The starting design is an antibody Fv directed at a response regulator receiver domain-containing protein from Campylobacter.

Target sequence: MTARTSLWGGCMKKINVLIIDDDPVSLKLFELILERNPNVSRILKATNGLDGLSILEKRFDTNLIILDLNMPIMNGIEFLINIQTIKYLSTIPIIATSTDDTLKTAALEQGAYDFLLKPVHIKDVDEKVSDILNLIF

Starting design: VH: EVQLVESGGGLVQPGGSLKLSCAASGFTFSDYPMNWVRQAPGKGLEWVARINNKDFDYDTYYADSVKDRFTISRDDSKNTAYLQMNNLKTEDTAVYYCARKEGPDSPFIAYWGQGTLVTVSS VL: QTVVTQEPSLTVSPGGTVTLTCGSSTGAVANGLVVNWVQQKPGQAPRGLIGSASERFSGTPARFSGSLLGGKAALTLSGVQPEDEAEYYCLLIQAKTHVFGGGTKLTVL

Computed backbone of the complex, before any changes:
Amino acid sequence: MTARTSLWGGCMKKINVLIIDDDPVSLKLFELILERNPNVSRILKATNGLDGLSILEKRFDTNLIILDLNMPIMNGIEFLINIQTIKYLSTIPIIATSTDDTLKTAALEQGAYDFLLKPVHIKDVDEKVSDILNLIF
Amino acid sequence: EVQLVESGGGLVQPGGSLKLSCAASGFTFSDYPMNWVRQAPGKGLEWVARINNKDFDYDTYYADSVKDRFTISRDDSKNTAYLQMNNLKTEDTAVYYCARKEGPDSPFIAYWGQGTLVTVSS
Amino acid sequence: QTVVTQEPSLTVSPGGTVTLTCGSSTGAVANGLVVNWVQQKPGQAPRGLIGSASERFSGTPARFSGSLLGGKAALTLSGVQPEDEAEYYCLLIQAKTHVFGGGTKLTVL
Repeated sequence: MTARTSLWGGCMKKINVLIIDDDPVSLKLFELILERNPNVSRILKATNGLDGLSILEKRFDTNLIILDLNMPIMNGIEFLINIQTIKYLSTIPIIATSTDDTLKTAALEQGAYDFLLKPVHIKDVDEKVSDILNLIF
Repeated sequence: EVQLVESGGGLVQPGGSLKLSCAASGFTFSDYPMNWVRQAPGKGLEWVARINNKDFDYDTYYADSVKDRFTISRDDSKNTAYLQMNNLKTEDTAVYYCARKEGPDSPFIAYWGQGTLVTVSS
Repeated sequence: QTVVTQEPSLTVSPGGTVTLTCGSSTGAVANGLVVNWVQQKPGQAPRGLIGSASERFSGTPARFSGSLLGGKAALTLSGVQPEDEAEYYCLLIQAKTHVFGGGTKLTVL
């Protein structure tokens, strides 16, 4: 990696993302989309809510969580409830995602910032990243 | 010292137009988004518009109550933000403040001007 | 359409403690709902006090503290002084819009 981009202001805002989803196809799709976004710095992955919480307790610099609602062990609604009780983590924006749009209201009521209906496209994910940048910066 | 000075307020009839200015000093203006916030007499604060800086392509955002009637703009060479208000209504009567974020990487509004009064009355 | 709800008025004695709350119609104030507390004394321009949970801005007295509480934002004043009599606005910062609450008029008696 060269330092060539630092000559153009060096103020590009970047975010660190955690993806929590038990479906390996969905995880890979989100990873591929986010890897190409110039405003994304780091991508971490978890396959259930409990592993997601474990990662967040070790990585205090997470800026965005993409959370699937239908998962084993700790589902997405259970994750939303649990993270609210952890003071340091309760300010991280969470975008809930599901194939079932009837879950949107419940996710938002439990503190999700926004919702993405699967299947997702590059444009949808990029727009949400842009929204998070406007929210944080 | 951060300073924001609004000007251009006055008395205008319904349906009229007015352009407000916010002259900024004491900071690097081009690093900051700028906001307009208004307060009707005896009422609370209402956010009106935001214009992002160059890093975010000068994107603009508006409250629904003013969308399509008001236009926010900026001239970084003059350290000045503007609010063009068209088709003014009596409910637009307010003190108009410009406001700046606490820092370039902060989402929080911290610094406010003293405001300029716009009165829309027949 | 987001509505931000605050107590219309509260009264506190000098030296007392009072907590103002801020709720959002879209859900719990947590997980990316960014809240900014703004003070406006009678006849004056507003000023920012606190961002989110606890970041006091320069010049904000230590008696002001912010928190997230039961799905709402909270502003606590401990050891209230007569000069704290003011209107206090909660500002909900969103990606494309910002929404003020109706304000809480704090009376110090």

Residues are numbered sequentially along each chain. All structures and effects described here come from computer prediction of the interface, and none is measured.

The heavy chain gathers around the target's C-terminal end. Heavy-chain N52 and Y61 hydrogen-bond to target N134, heavy-chain K101 to the backbone of target F137, and heavy-chain F56 lies against target K13, L133 and F137. The light chain covers the adjoining surface, from target Q84 and S90 to Y113 and the helix bearing D131 and L135.

The first mutant carries light-chain Q94G, and predicted binding is greatly reduced. The glutamine, in CDR-L3, only grazes target Y113 and L135, yet with glycine the antibody cannot be placed reliably. Such slight contacts do not explain so large a loss, although glycine may make the loop more flexible.

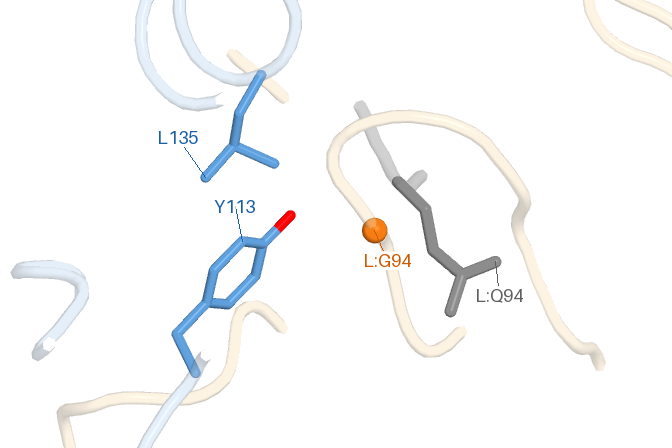
Light-chain Q94G beside target Y113 and L135, with the old side chain in gray, the new residue in orange and the target in blue. Only one of the repeated predictions is pictured each time, with dashes for its possible hydrogen bonds; the discussion ignores those that don't recur across predictions.

Heavy-chain N52R/K101A is predicted to be severely damaging. It replaces two hydrogen-bonding residues, the CDR-H2 asparagine that meets target N134 and the CDR-H3 lysine that meets the backbone of target F137, and no dependable complex emerges. Arginine may be too bulky, and alanine has no side-chain donor, but this pair cannot apportion the blame.

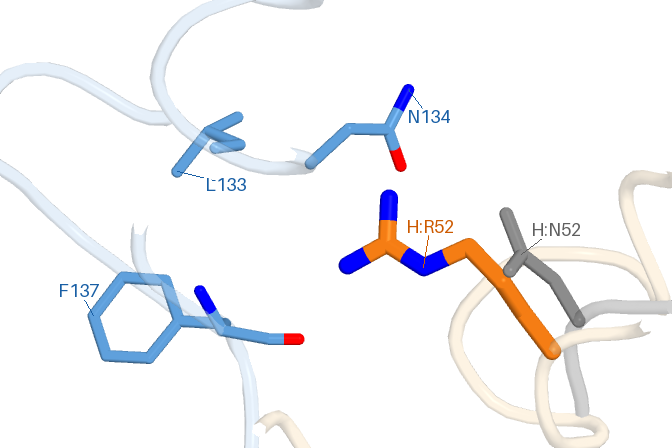
Heavy-chain N52R, overlaid on the earlier pose, with target L133, N134 and F137.

With light-chain N31Y/K96Y, predicted binding falls far below that of the start. Light-chain N31, in CDR-L1, shares a backbone hydrogen bond with target S90 and rests against I94 and G111, while light-chain K96, in CDR-L3, forms salt bridges with target E127 and D131. The mutant's placement is uncertain. Crowding by the first tyrosine, loss of charge at the second, or both could be responsible.

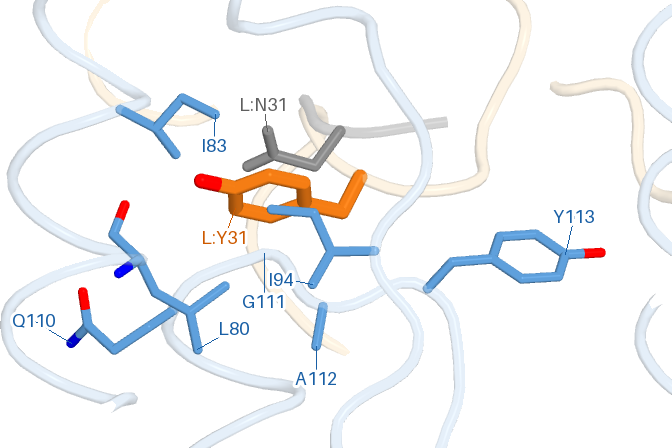
Light-chain N31Y, overlaid on the earlier pose, among target residues including I94, G111 and Y113.

Heavy-chain N52S, made alone, sharply reduces predicted binding. Serine is polar but shorter than asparagine, so it plausibly cannot reach target N134 to keep the hydrogen bond. There is no trustworthy model of the complex to confirm this, and the starting design remains the best so far.

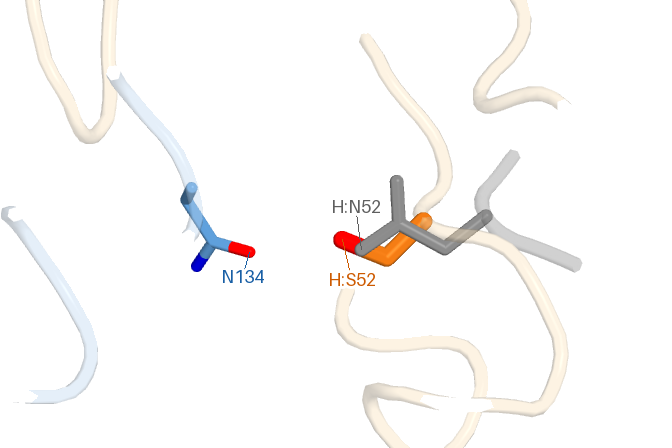
Heavy-chain N52S next to target N134.

The mutation D105Y in the heavy chain is predicted to be highly damaging. The aspartate, in CDR-H3, forms a salt bridge with target K13. Tyrosine removes the charge and adds a large ring, either of which might explain why the antibody finds no settled position.

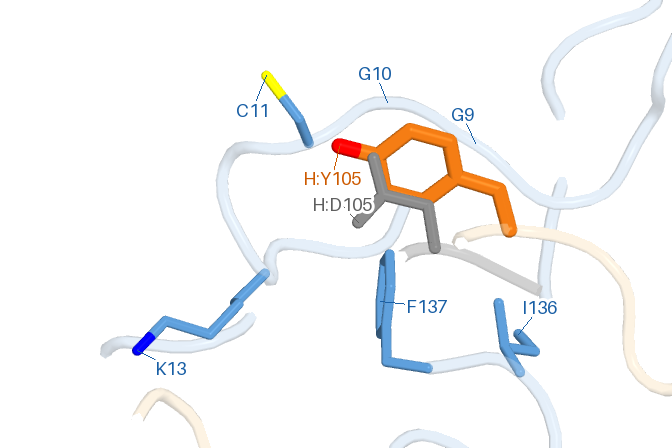
Heavy-chain D105Y with nearby target residues, including C11, K13, I136 and F137.

Heavy-chain N52K/light-chain A95S greatly improves predicted binding. Where the asparagine bonded to target N134, the lysine reaches the backbones of both N134 and F137. A long side chain with a positive tip suits the carbonyl oxygens exposed at the end of a helix. In CDR-L3, the serine stays against target D131 and exchanges alanine's backbone bond to Y113 for a hydrogen bond to the D131 backbone. Meanwhile, light-chain L33 leaves target Y113, and light-chain K96 loses its salt bridge to target D131. Neither mutation can be credited alone, and both are carried forward in the best design so far.

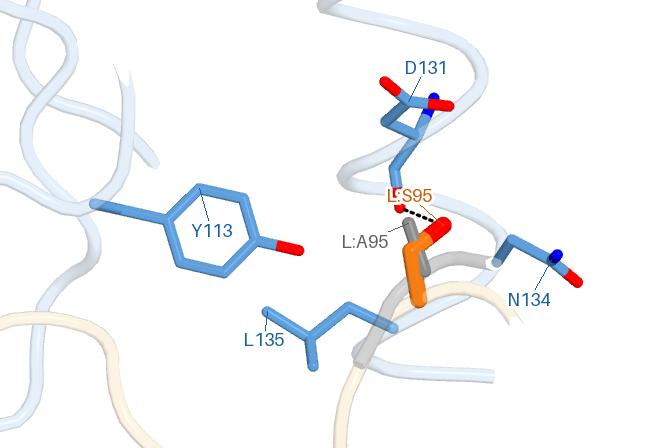
Light-chain A95S with target Y113, D131, N134 and L135.

On this new background, heavy-chain F56V reduces predicted binding. The CDR-H2 phenylalanine spans target K13, L133 and F137, whereas valine keeps no lasting contact, presumably because it is too small. The antibody shifts: heavy-chain K101 loses its bond to target F137, and heavy-chain D55 takes over from D105 as the salt-bridge partner of target K13. The phenylalanine is retained.

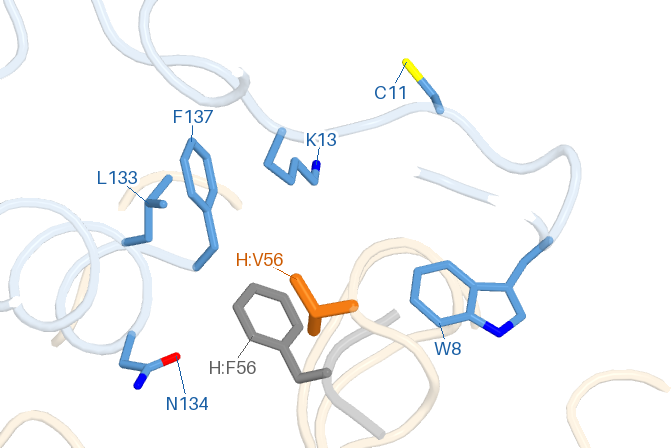
Heavy-chain F56V amid target W8, C11, K13, L133, N134 and F137.

Light-chain E55N is predicted to be tolerated, with binding essentially unchanged. Neither residue at this CDR-L2 position makes a consistent contact with the target, which fits the neutral result. Packing of heavy-chain P107 on target I136 and of light-chain N31 on target S90 disappears at no evident cost. The mutation is not kept.

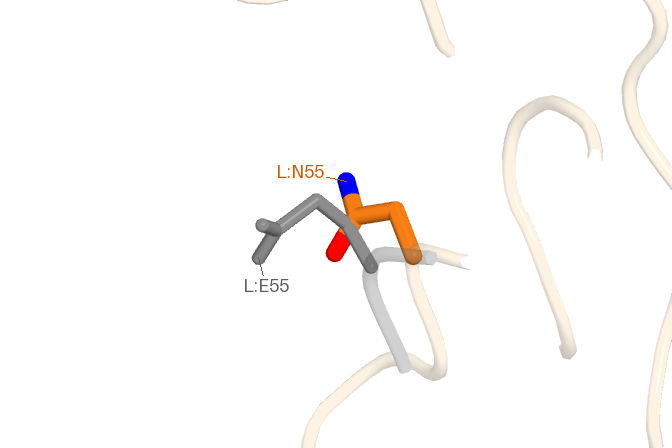
Light-chain E55N, with no target residue near enough to be shown.

When heavy-chain K101L is introduced, predicted binding drops steeply. Leucine retains much of lysine's hydrocarbon bulk but lacks the amino group that bonds to the backbone of target F137, and the mutant has no well-defined placement. The charged, hydrogen-bonding tip therefore appears to be what matters.

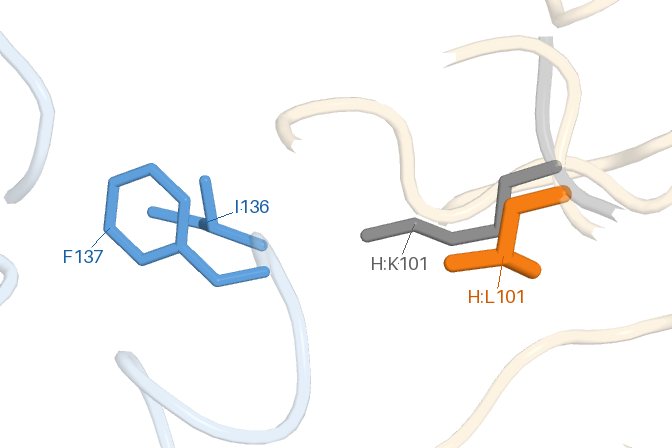
Heavy-chain K101L beside target I136 and F137.

Heavy-chain K52E is predicted to do severe damage. Lysine donates hydrogen bonds to the backbones of target N134 and F137. Glutamate cannot, and its negative charge is probably unwelcome among those oxygens, although the modelled complex is too uncertain to show this. Together with the serine result, this suggests that the position needs both a donor and sufficient reach.

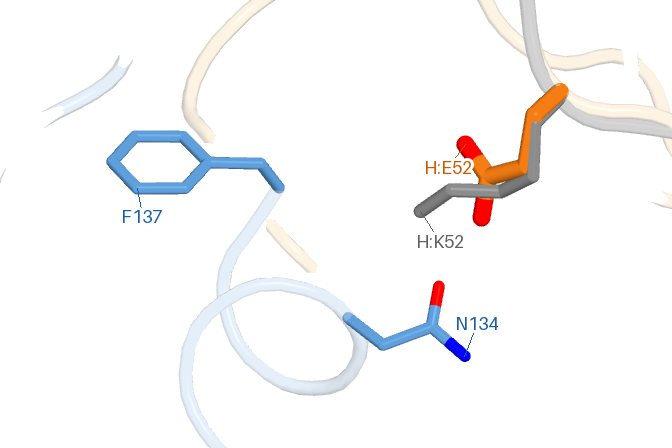
Heavy-chain K52E, overlaid on the earlier pose, with target N134 and F137.

The double mutation D55W/P107D in the heavy chain leaves predicted binding much reduced. Beforehand, the CDR-H2 aspartate touches target C11 and the CDR-H3 proline lies against target I136; afterward, no reliable arrangement is found. Tryptophan may be too large, and the new aspartate may loosen its loop or put a charge against a nonpolar side chain. These effects cannot be separated here.

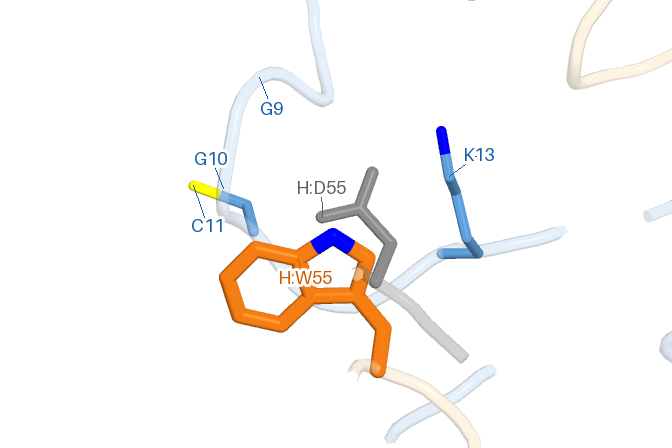
Heavy-chain D55W near target G9, G10, C11 and K13.

Light-chain Q94G, now made in the design carrying heavy-chain K52 and light-chain S95, improves predicted binding. Glycine, like the glutamine it replaces, only brushes target L135. Elsewhere, light-chain L33 settles against target T91 and P93, while light-chain S95 loses its bond to the target D131 backbone. Heavy-chain P107 and light-chain N31 also lose their packing on target I136 and S90, respectively. These exchanges do not clearly explain the gain, but the contrast with the first mutant shows that the same mutation can harm one background and help another. The glycine joins the best design so far.

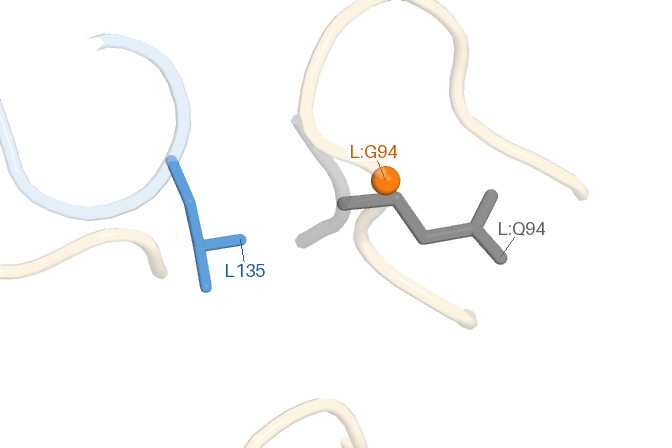
Light-chain Q94G next to target L135.

For heavy-chain K101V, the prediction is a large reduction in binding. The lysine now bonds to the backbones of both target I136 and F137, while the short, nonpolar valine holds on to neither. Heavy-chain F56 also parts from target L133, and heavy-chain Y61 from target N134. As with leucine, the missing amino group is the likely cause, and the lysine stays.

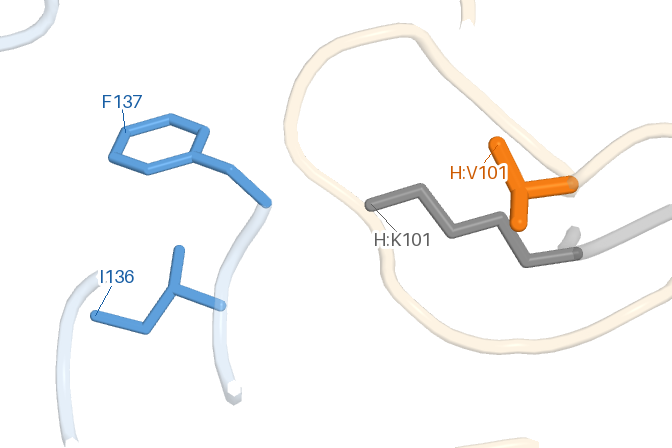
Heavy-chain K101V with target I136 and F137.

Light-chain G94F is predicted to be damaging. Despite its size, the ring adds only a glancing contact with target Y113 to the faint one with L135. CDR-L1 changes partners, with light-chain A28 and A30 gaining contacts among target E109, Q110 and Q84 as light-chain L33 leaves target T91 and P93. Position 94 may thus act indirectly, through the seating of the neighboring loop. Glycine is kept.

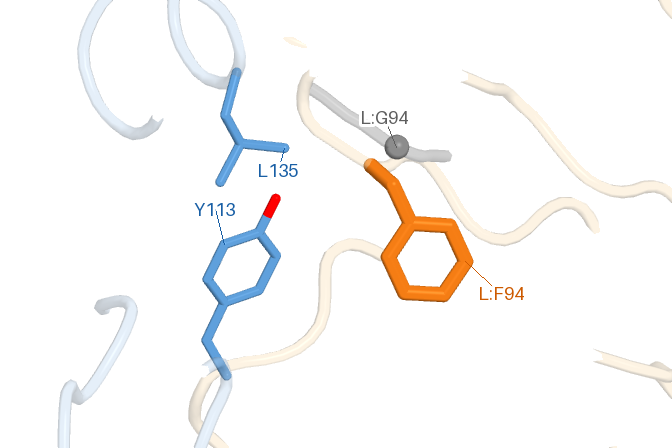
Light-chain G94F beside target Y113 and L135.

Light-chain L33F, in CDR-L1, is predicted to be advantageous. Leucine rests on target T91 and P93, whereas phenylalanine merely skims Y113, so the ring's own contacts do not account for the gain. The benefit may arise elsewhere: heavy-chain S106 forms a backbone-to-backbone hydrogen bond with target I136, light-chain A30 meets target G111, and light-chain N31 bonds to the backbone of target L108. The mutation is carried forward.

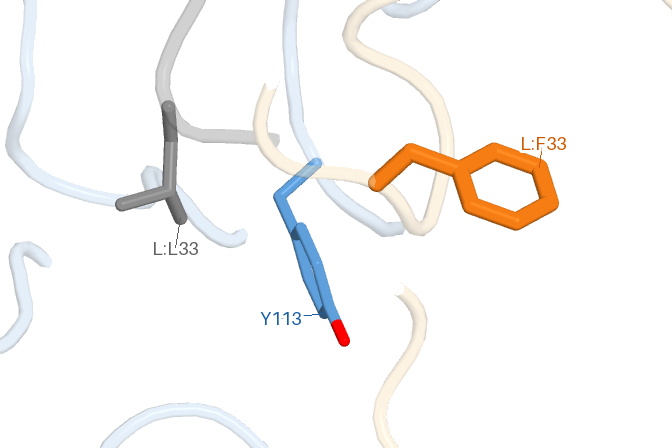
Light-chain L33F, with the two designs superimposed, near target Y113.

The best design overall combines heavy-chain N52K with light-chain L33F/Q94G/A95S. Its interface is modelled with confidence, and its predicted binding is greatly improved over the start.

Final design: VH: EVQLVESGGGLVQPGGSLKLSCAASGFTFSDYPMNWVRQAPGKGLEWVARIKNKDFDYDTYYADSVKDRFTISRDDSKNTAYLQMNNLKTEDTAVYYCARKEGPDSPFIAYWGQGTLVTVSS VL: QTVVTQEPSLTVSPGGTVTLTCGSSTGAVANGFVVNWVQQKPGQAPRGLIGSASERFSGTPARFSGSLLGGKAALTLSGVQPEDEAEYYCLLIGSKTHVFGGGTKLTVL

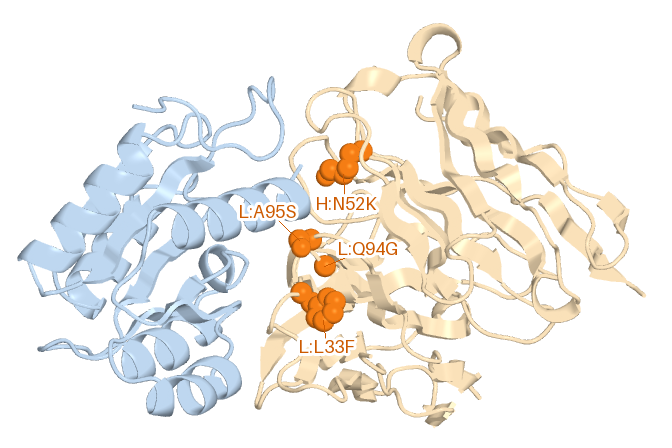
The whole final complex, with the target in pale blue, the antibody in pale orange and the side chains that differ from the start as orange spheres.

The predictions favor, above all, a binder that offers hydrogen-bond donors to the target's C-terminal backbone at N134, I136 and F137. Lysines at heavy-chain 52 and 101 supply them, supported by heavy-chain R50 and Y61 at target N134. Alongside, an aromatic ring at heavy-chain 56 covers target W8, C11, K13, L133 and F137, and aspartate is preferred to tyrosine at heavy-chain 105. In the light chain, the favored combination has a small polar serine at 95 against target D131, phenylalanine at 33 and glycine at 94, though the glycine helps only in the background containing heavy-chain K52 and light-chain S95.

The predictions argue against a very short or acidic side chain at heavy-chain 52, a nonpolar one at heavy-chain 101, a small one at heavy-chain 56 and a bulky ring at light-chain 94. Light-chain N31Y/K96Y and heavy-chain D55W/P107D are also disfavored, though the evidence applies only to each pair as a whole.